Student: The target is phage regulatory protein CII (CP76), from Betaproteobacteria: MYQDQFEAIALAIADSGKPFKLVAAHVFPDMKPASAYARLKACCSAAGDQRLSLGHLLMLMQFCERYDPLYFLCDELGLRRPRKREPDDEHEDEAVKLVEVINQAADTMNRAVRAMEQLKVRGGIRAVA

The starting nanobody is: EVQLVESGGGLVQPGGSLRLSCAASGFADDNSSMSWVRQAPGKGLEWIGRIFAEVSTYYNPSLESLVTISRDNSKNTLYLQMNSLRAEDTATYYCARGNPTPRGNPPYFRYWGQGTTVTVSS

Modelled complex:
């Protein structure tokens, strides 16, 4: 769970695998690189008065392929976090329903793997490559 | 090779202070977040806080008055300053880092150190 919108934005950038400067240049393409960097950094802080517009936030989430700010809003509003739409979500057939079951099972497995990794860390076991 | 190594643990008296260190190596990115996590004997993992390279530090609200997280980018080192320690702060303390390649839910912490043990006892 995110503590505020700024943490959610920062996590989206940090865990995207993209350099912060590259994200800033993408979100603010009409600005010089140093100005875009400074602006995005200011938007990630509760201090000061700079904020992302909804449009800039959308561009950020699309480029980072992360949806942490959306998940923050869902958590704060008491809504379920949405699943990413699949290409064939509007087609009703057995394949679509089966894919949903597989995705739910994969999510359950990922939670179990995290729990097991935490047990390995407590036991002093390092991951083997 | 990615590696996280905690140090600075030991025995401390109640009311004392301690600074833990986490040396990170093998990471080549500049925008990852780093976290401190602890586990008291027989208890689950408790998240202490997170620091970002470019933005503010975030804390577990129940611990915020007791801890300060900082970093030294020139040494690639993360610090945890703990003050006014109590017996309930006895735990193994880990630094942890998310995998910058995997996205979303879960897990957030793919890389963990071995931990450093802090014992608060009179």
């Amino acid at each position: 769970m995110y503590q505020d919108q700024f943490e959610a934005i920062a996590l989206a950038i940090a865990d995207s695998g993209k350099p912060f400067k590259l994200v800033a240049a993408h979100v603010f393409p009409d600005m010089k690189p140093a100005s875009a960097y400074a602006r995005l950094k200011a938007c990630c802080s509760a201090a000061g008065d700079q904020r992302l517009s909804l449009g800039h936030l959308l561009m950020l989430m699309q480029f980072c392929e992360r949806y942490d700010p959306l998940y923050f809003l869902c958590d704060e509003l008491g809504l379920r976090r949405p699943r990413k739409r699949e290409p064939d979500d509007e087609h009703e057939d057995e394949a679509v329903k089966l894919v949903e079951v597989i995705n739910q099972a994969a999510d359950t497995m990922n939670r179990a793997v995290r729990a097991m990794e935490q047990l390995k860390v407590r036991g002093g076991i390092r991951a083997v490559a | 090779e990615v590696q996280l190594v905690e140090s600075g643990g030991g025995l401390v008296q109640p009311g004392g202070s301690l600074r833990l260190s986490c040396a990170a190596s093998g990471f080549a990115d500049d925008n990852s977040s780093m976290s401190w996590v602890r586990q008291a004997p027989g208890k689950g993992l408790e998240w202490i806080g997170r620091i970002f390279a470019e933005v503010s530090t975030y804390y577990n609200p129940s611990l915020e008055s007791l801890v300060t997280i900082s970093r030294d980018n020139s040494k690639n080192t993360l610090y945890l300053q703990m003050n006014s320690l109590r017996a309930e702060d006895t735990a193994t303390y880990y630094c942890a880092r998310g995998n910058p390649t995997p996205r979303g839910n879960p897990p957030y912490f793919r890389y963990w150190g071995q931990g450093t043990t802090v014992t608060v006892s009179s």

Tutor: Every structure and binding effect we discuss is predicted by computation, not measured experimentally.

Student: Numbering each chain sequentially, the first round is Y59W+N105V. The binder's Y59 backbone hydrogen-bonds to target Q3, and N105 grazes target R81. Does this variant bind less or more avidly than the start?

Tutor: Less avidly, by prediction, so the start remains the current lead. No reliable pose emerges, and neither substitution can be blamed alone.

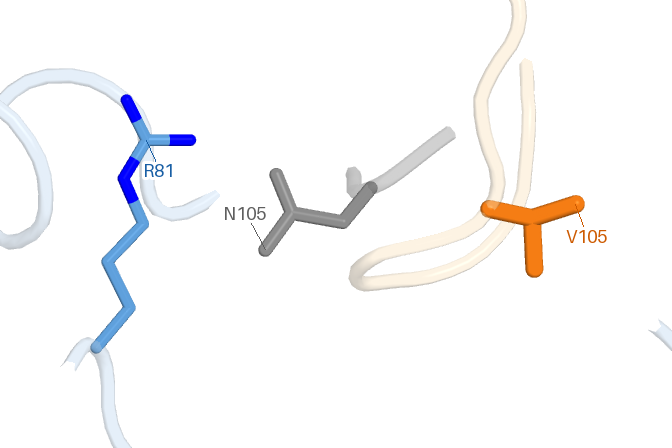
N105V near target R81, with the old side chain gray, the new one orange and target residues blue. Throughout, dashed lines are the polar contacts of just the one model drawn; a bond that most other predictions lack is treated as absent in the text.

Student: Binder R103 only brushes target E65. Does R103L reduce affinity?

Tutor: No, predicted affinity seems steady, so arginine stays. In a shifted pose, leucine rests against target R66, Y67 and Y71, and the binder's T101 backbone bonds to R66, without evident benefit.

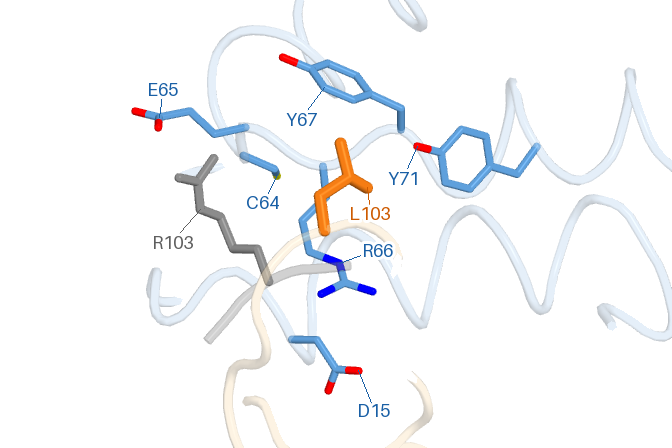
R103L with target E65, R66, Y67 and Y71.

Student: Binder N31 hydrogen-bonds to the backbone of target I13 and K18 and leans on F20. Would N31D be a step backward?

Tutor: No, a predicted step forward, and it is kept. Aspartate bonds to the target's F20 backbone, the pose moves, and binder S33 gains hydrogen bonds to target D15. The benefit may lie in that rearrangement rather than any single bond.

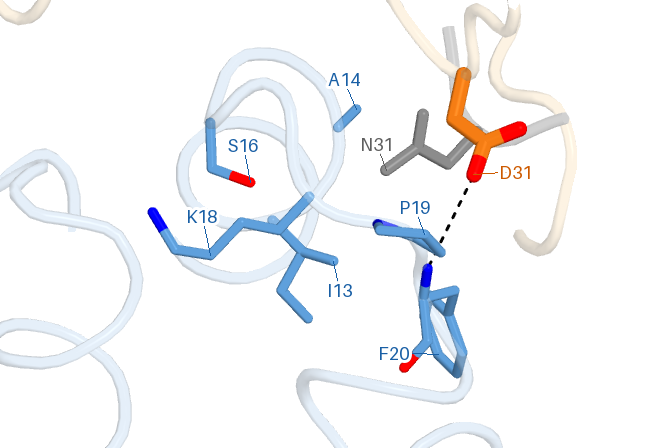
N31D with target I13, K18 and F20.

Student: Binder V55 sits against target C44. Does the V55I variant bind less or more avidly than the current lead?

Tutor: About equally avidly in the model, so valine stays. The larger isoleucine reaches target F20 and K41 as well, but the binder shifts, losing S33's bonds to target D15 and E54's contact with target F20. Gains and losses may cancel.

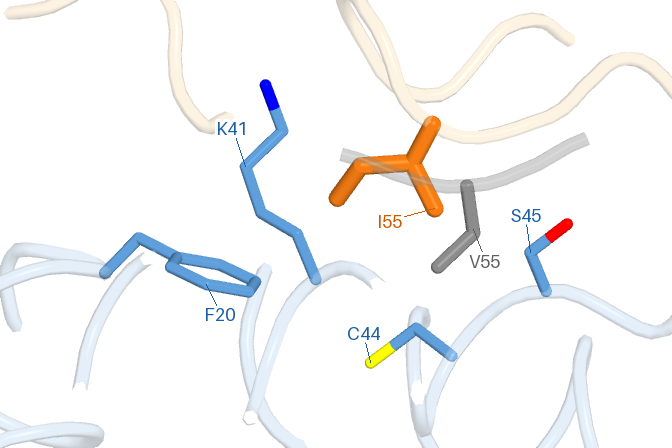
V55I with target F20, K41 and C44, the old binder overlaid on the new pose.

Student: G98, in the binder's CDR3, hardly reaches target D15. Does G98R reduce affinity?

Tutor: No, predicted affinity seems to increase, and this becomes the current lead. Arginine forms a salt bridge with D15, an acidic helix residue, which plausibly steadies the loop. Binder P100 now meets target G17, and binder T101 bonds to target D15 and R66, although S33 lets go of D15.

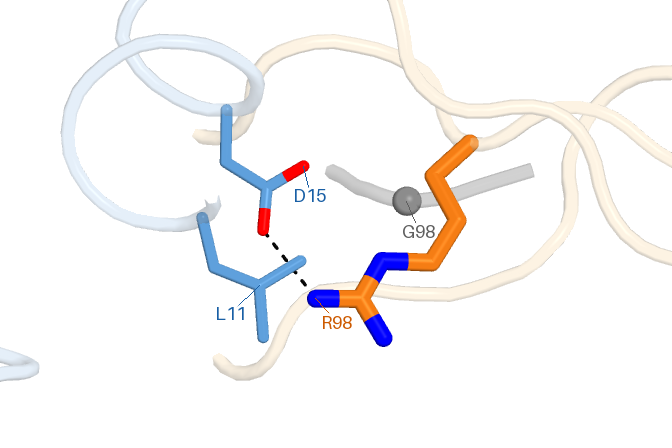
G98R with target L11 and D15.

Student: Binder A53 has no lasting contact with the target. Would A53V be a step backward?

Tutor: No, the prediction is more like standing still, and alanine stays. Valine finds no steady partner either.

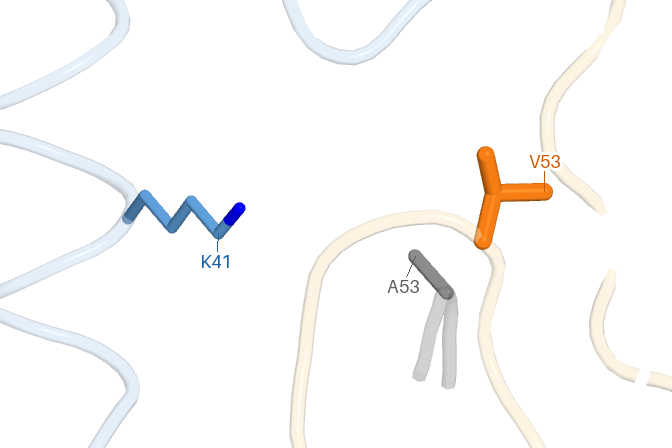
A53V with target K41.

Student: R50, in the binder's CDR2, forms a salt bridge with target E7 and lies against L11. Does R50K bind less or more avidly?

Tutor: Far less avidly, by prediction, so it is dropped. Lysine still pairs with E7, and binder V55 gains contact with target K41, but the L11 packing disappears. Charge alone seems insufficient; arginine's broad, flat tip may serve both helix residues at once.

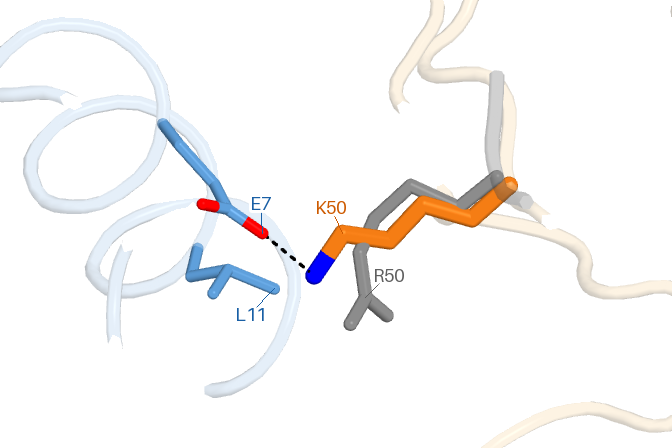
R50K with target E7 and L11.

Student: Binder Y58 nestles against target Q3, D4 and E7, hydrogen-bonding to D4 and the E7 backbone. Does Y58S reduce affinity?

Tutor: Yes, predicted affinity seems to fall sharply, and tyrosine stays. There is no dependable pose, but serine is probably too short to replace either the ring's packing or its hydroxyl.

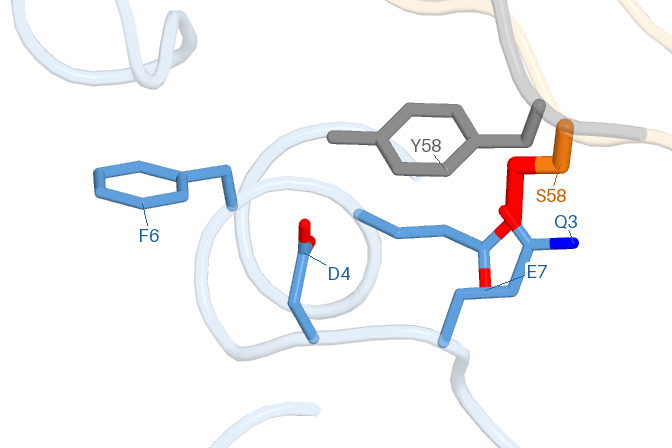
Y58S with target Q3, D4 and E7.

Student: Binder R98 pairs with target D15, while R103 now pairs with target E65, near the like-charged K84. Would R98E+R103G be a step backward?

Tutor: Yes, predicted binding worsens greatly, and both arginines stay. No convincing pose forms. Glutamate could repel D15 and glycine cannot make the E65 salt bridge, but their shares are unknown.

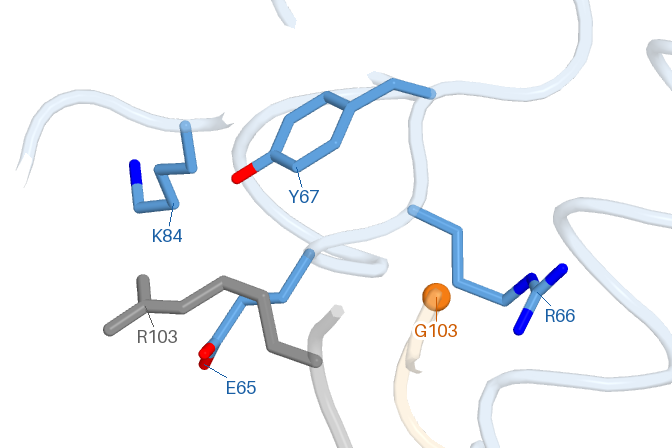
R103G with target E65 and K84, the variant overlaid on the earlier pose.

Student: Binder F52 covers target A10, L11 and A14, and Y58 holds target Q3, D4 and E7. Does F52I+Y58L bind less or more avidly?

Tutor: Far less avidly in the model, so the current lead stands. The pose is uncertain. Two aromatic rings go together, and the smaller branched replacements presumably cover this surface poorly.

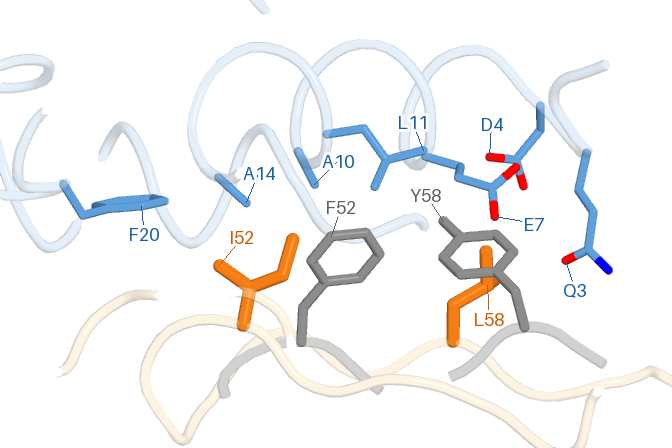
F52I+Y58L with target D4, E7, A10, L11 and A14.

Student: Y58S+R103S changes that same tyrosine and the binder's partner for target E65. Does it reduce affinity?

Tutor: Yes, computed affinity drops steeply, and neither is kept. No trustworthy pose appears. Y58S alone is already very costly, so this says little about R103S.

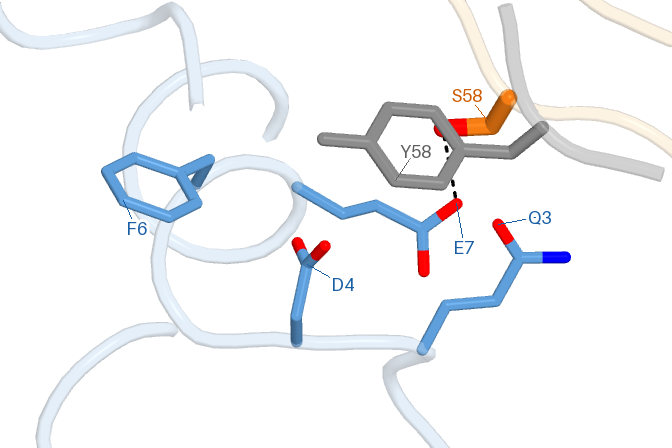
Y58S with target Q3, D4, F6 and E7.

Student: Would F52M, replacing the binder's ring over target A10, L11 and A14, be a step backward?

Tutor: Yes, modelled binding worsens, so phenylalanine stays. Methionine keeps A10 and L11 but misses A14. Binder E54 gains a salt bridge to target K41, and V55 meets target A10, without making up the loss. A rigid ring probably covers this nonpolar helix face better than a flexible chain.

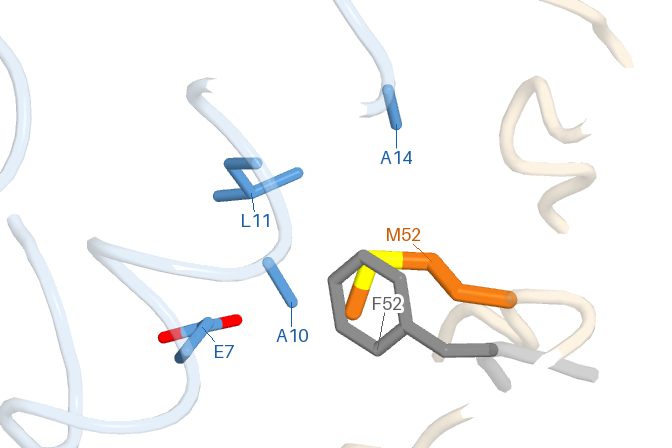
F52M with target A10, L11 and A14.

Student: In the current lead, V55 has no stable target contact and P100 rests on target G17. Does V55I+P100A bind less or more avidly?

Tutor: More avidly, by prediction, and both carry forward. Isoleucine contacts target F20, K41 and C44, alanine skims target D15, S16 and G17, and binder E54 pairs with K41. V55I alone is neutral in an earlier background, so the gain could come from better packing in this one, from removing proline's constraint on the loop, or both.

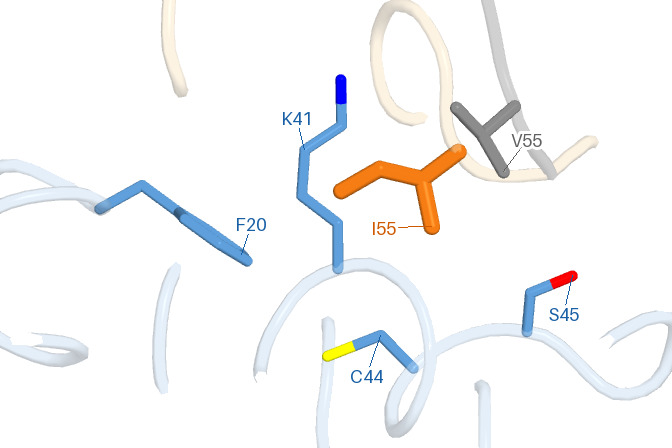
V55I with target F20, K41 and C44.

Student: Binder R103 now holds target E65 by both a salt bridge and a backbone-to-backbone hydrogen bond. Does R103L reduce affinity here?

Tutor: Yes, predicted affinity seems to decrease, so arginine stays. Leucine merely grazes target Y67, and binder G104 and N105 lose their backbone bonds to target E65 and R66. This once-neutral substitution probably costs more now that the loop has contacts to lose.

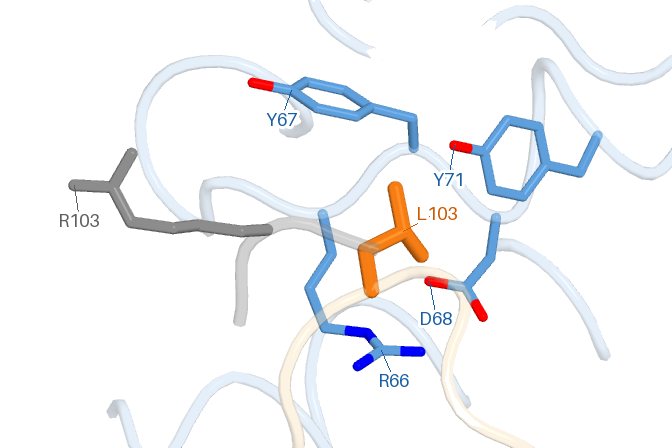
R103L with target R66, Y67 and Y71, the old binder overlaid on the new pose.

Student: Binder D31 touches target F20 and bonds to its backbone. Would D31S be a step backward?

Tutor: No, more like standing still in the prediction, and aspartate stays. Serine only brushes target A14 and K18, while binder R103 gains a salt bridge to target E86. The F20 bond appears dispensable here, or its loss is offset.

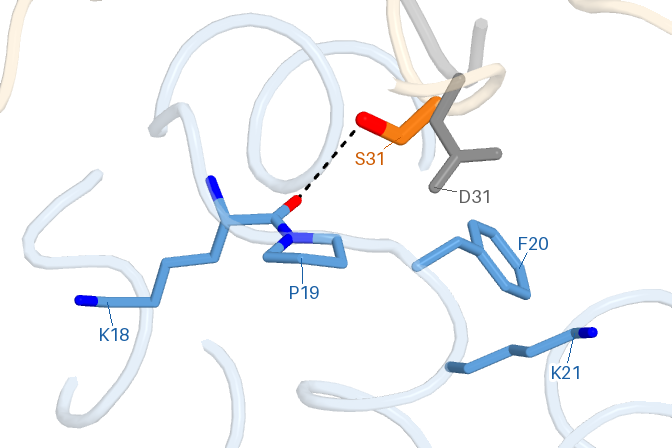
D31S with target K18 and F20.

Student: Binder S56 lightly touches target C44, and Y58 still bonds to target D4 and E7. Does S56G+Y58F bind less or more avidly?

Tutor: Far less avidly, as modelled, so neither is kept. Phenylalanine lies against target F6 and E7 without tyrosine's hydrogen bonds, and glycine has no steady partner. The binder shifts, picking up contacts at target Q3, A10 and Y37 but losing its hold on K41. The missing hydroxyl is a likely cause, though glycine's flexibility may contribute.

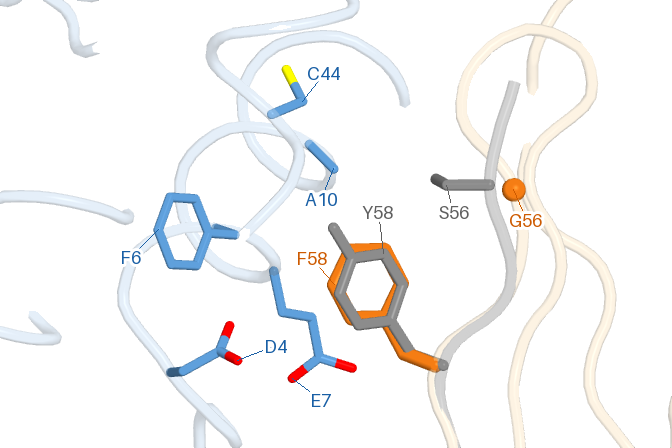
S56G+Y58F with target D4, F6, E7 and C44, the old binder overlaid on the new pose.

Student: Binder E54 forms a salt bridge with target K41. Does E54Q reduce affinity?

Tutor: No, predicted affinity seems steady, and glutamate stays. Glutamine scarcely contacts K41, so that bridge may add little, as is common when water competes for the charges.

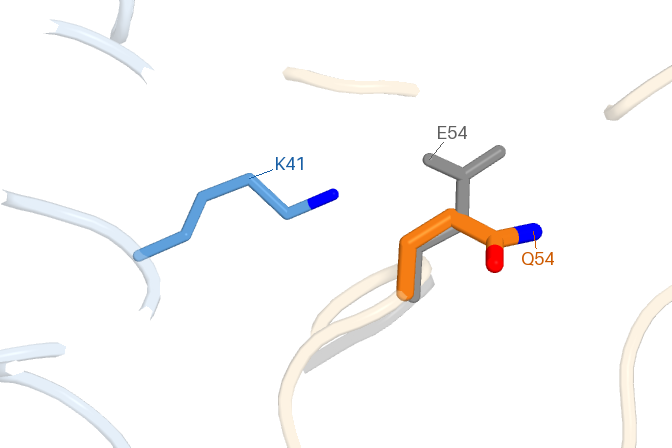
E54Q with target K41.

Student: Which design ranks best overall?

Tutor: The one carrying N31D+V55I+G98R+P100A: EVQLVESGGGLVQPGGSLRLSCAASGFADDDSSMSWVRQAPGKGLEWIGRIFAEISTYYNPSLESLVTISRDNSKNTLYLQMNSLRAEDTATYYCARRNATPRGNPPYFRYWGQGTTVTVSS

It is predicted to bind far better than the start, with moderate confidence in the modelled interface.

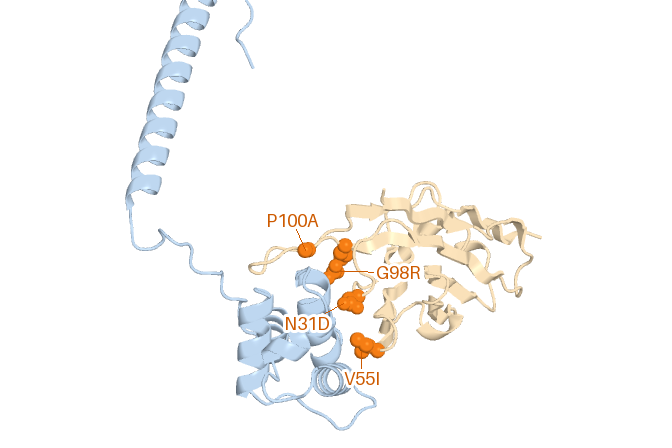
The final complex, with the target pale blue, the binder pale orange and side chains that differ from the start as orange spheres.

Student: What does this target want from a binder?

Tutor: The predictions favor a CDR2 fitted to the target's N-terminal stretch: arginine at 50 for target E7 and L11, phenylalanine at 52 over target A10, L11 and A14, and tyrosine at 58 for target Q3, D4 and E7. In CDR3 they favor arginines at 98 and 103, facing the target's acidic D15 and E65, with the loop's backbone bonding to D15, E65 and R66.

Binder I55 and A100 are favored as a pair. Position 31 accepts aspartate or serine, 53 alanine or valine, and 54 glutamate or glutamine. The predictions argue against lysine at 50, giving up the ring at 52 or the tyrosine at 58, Y59W+N105V together, and removing the CDR3 arginines once they are paired.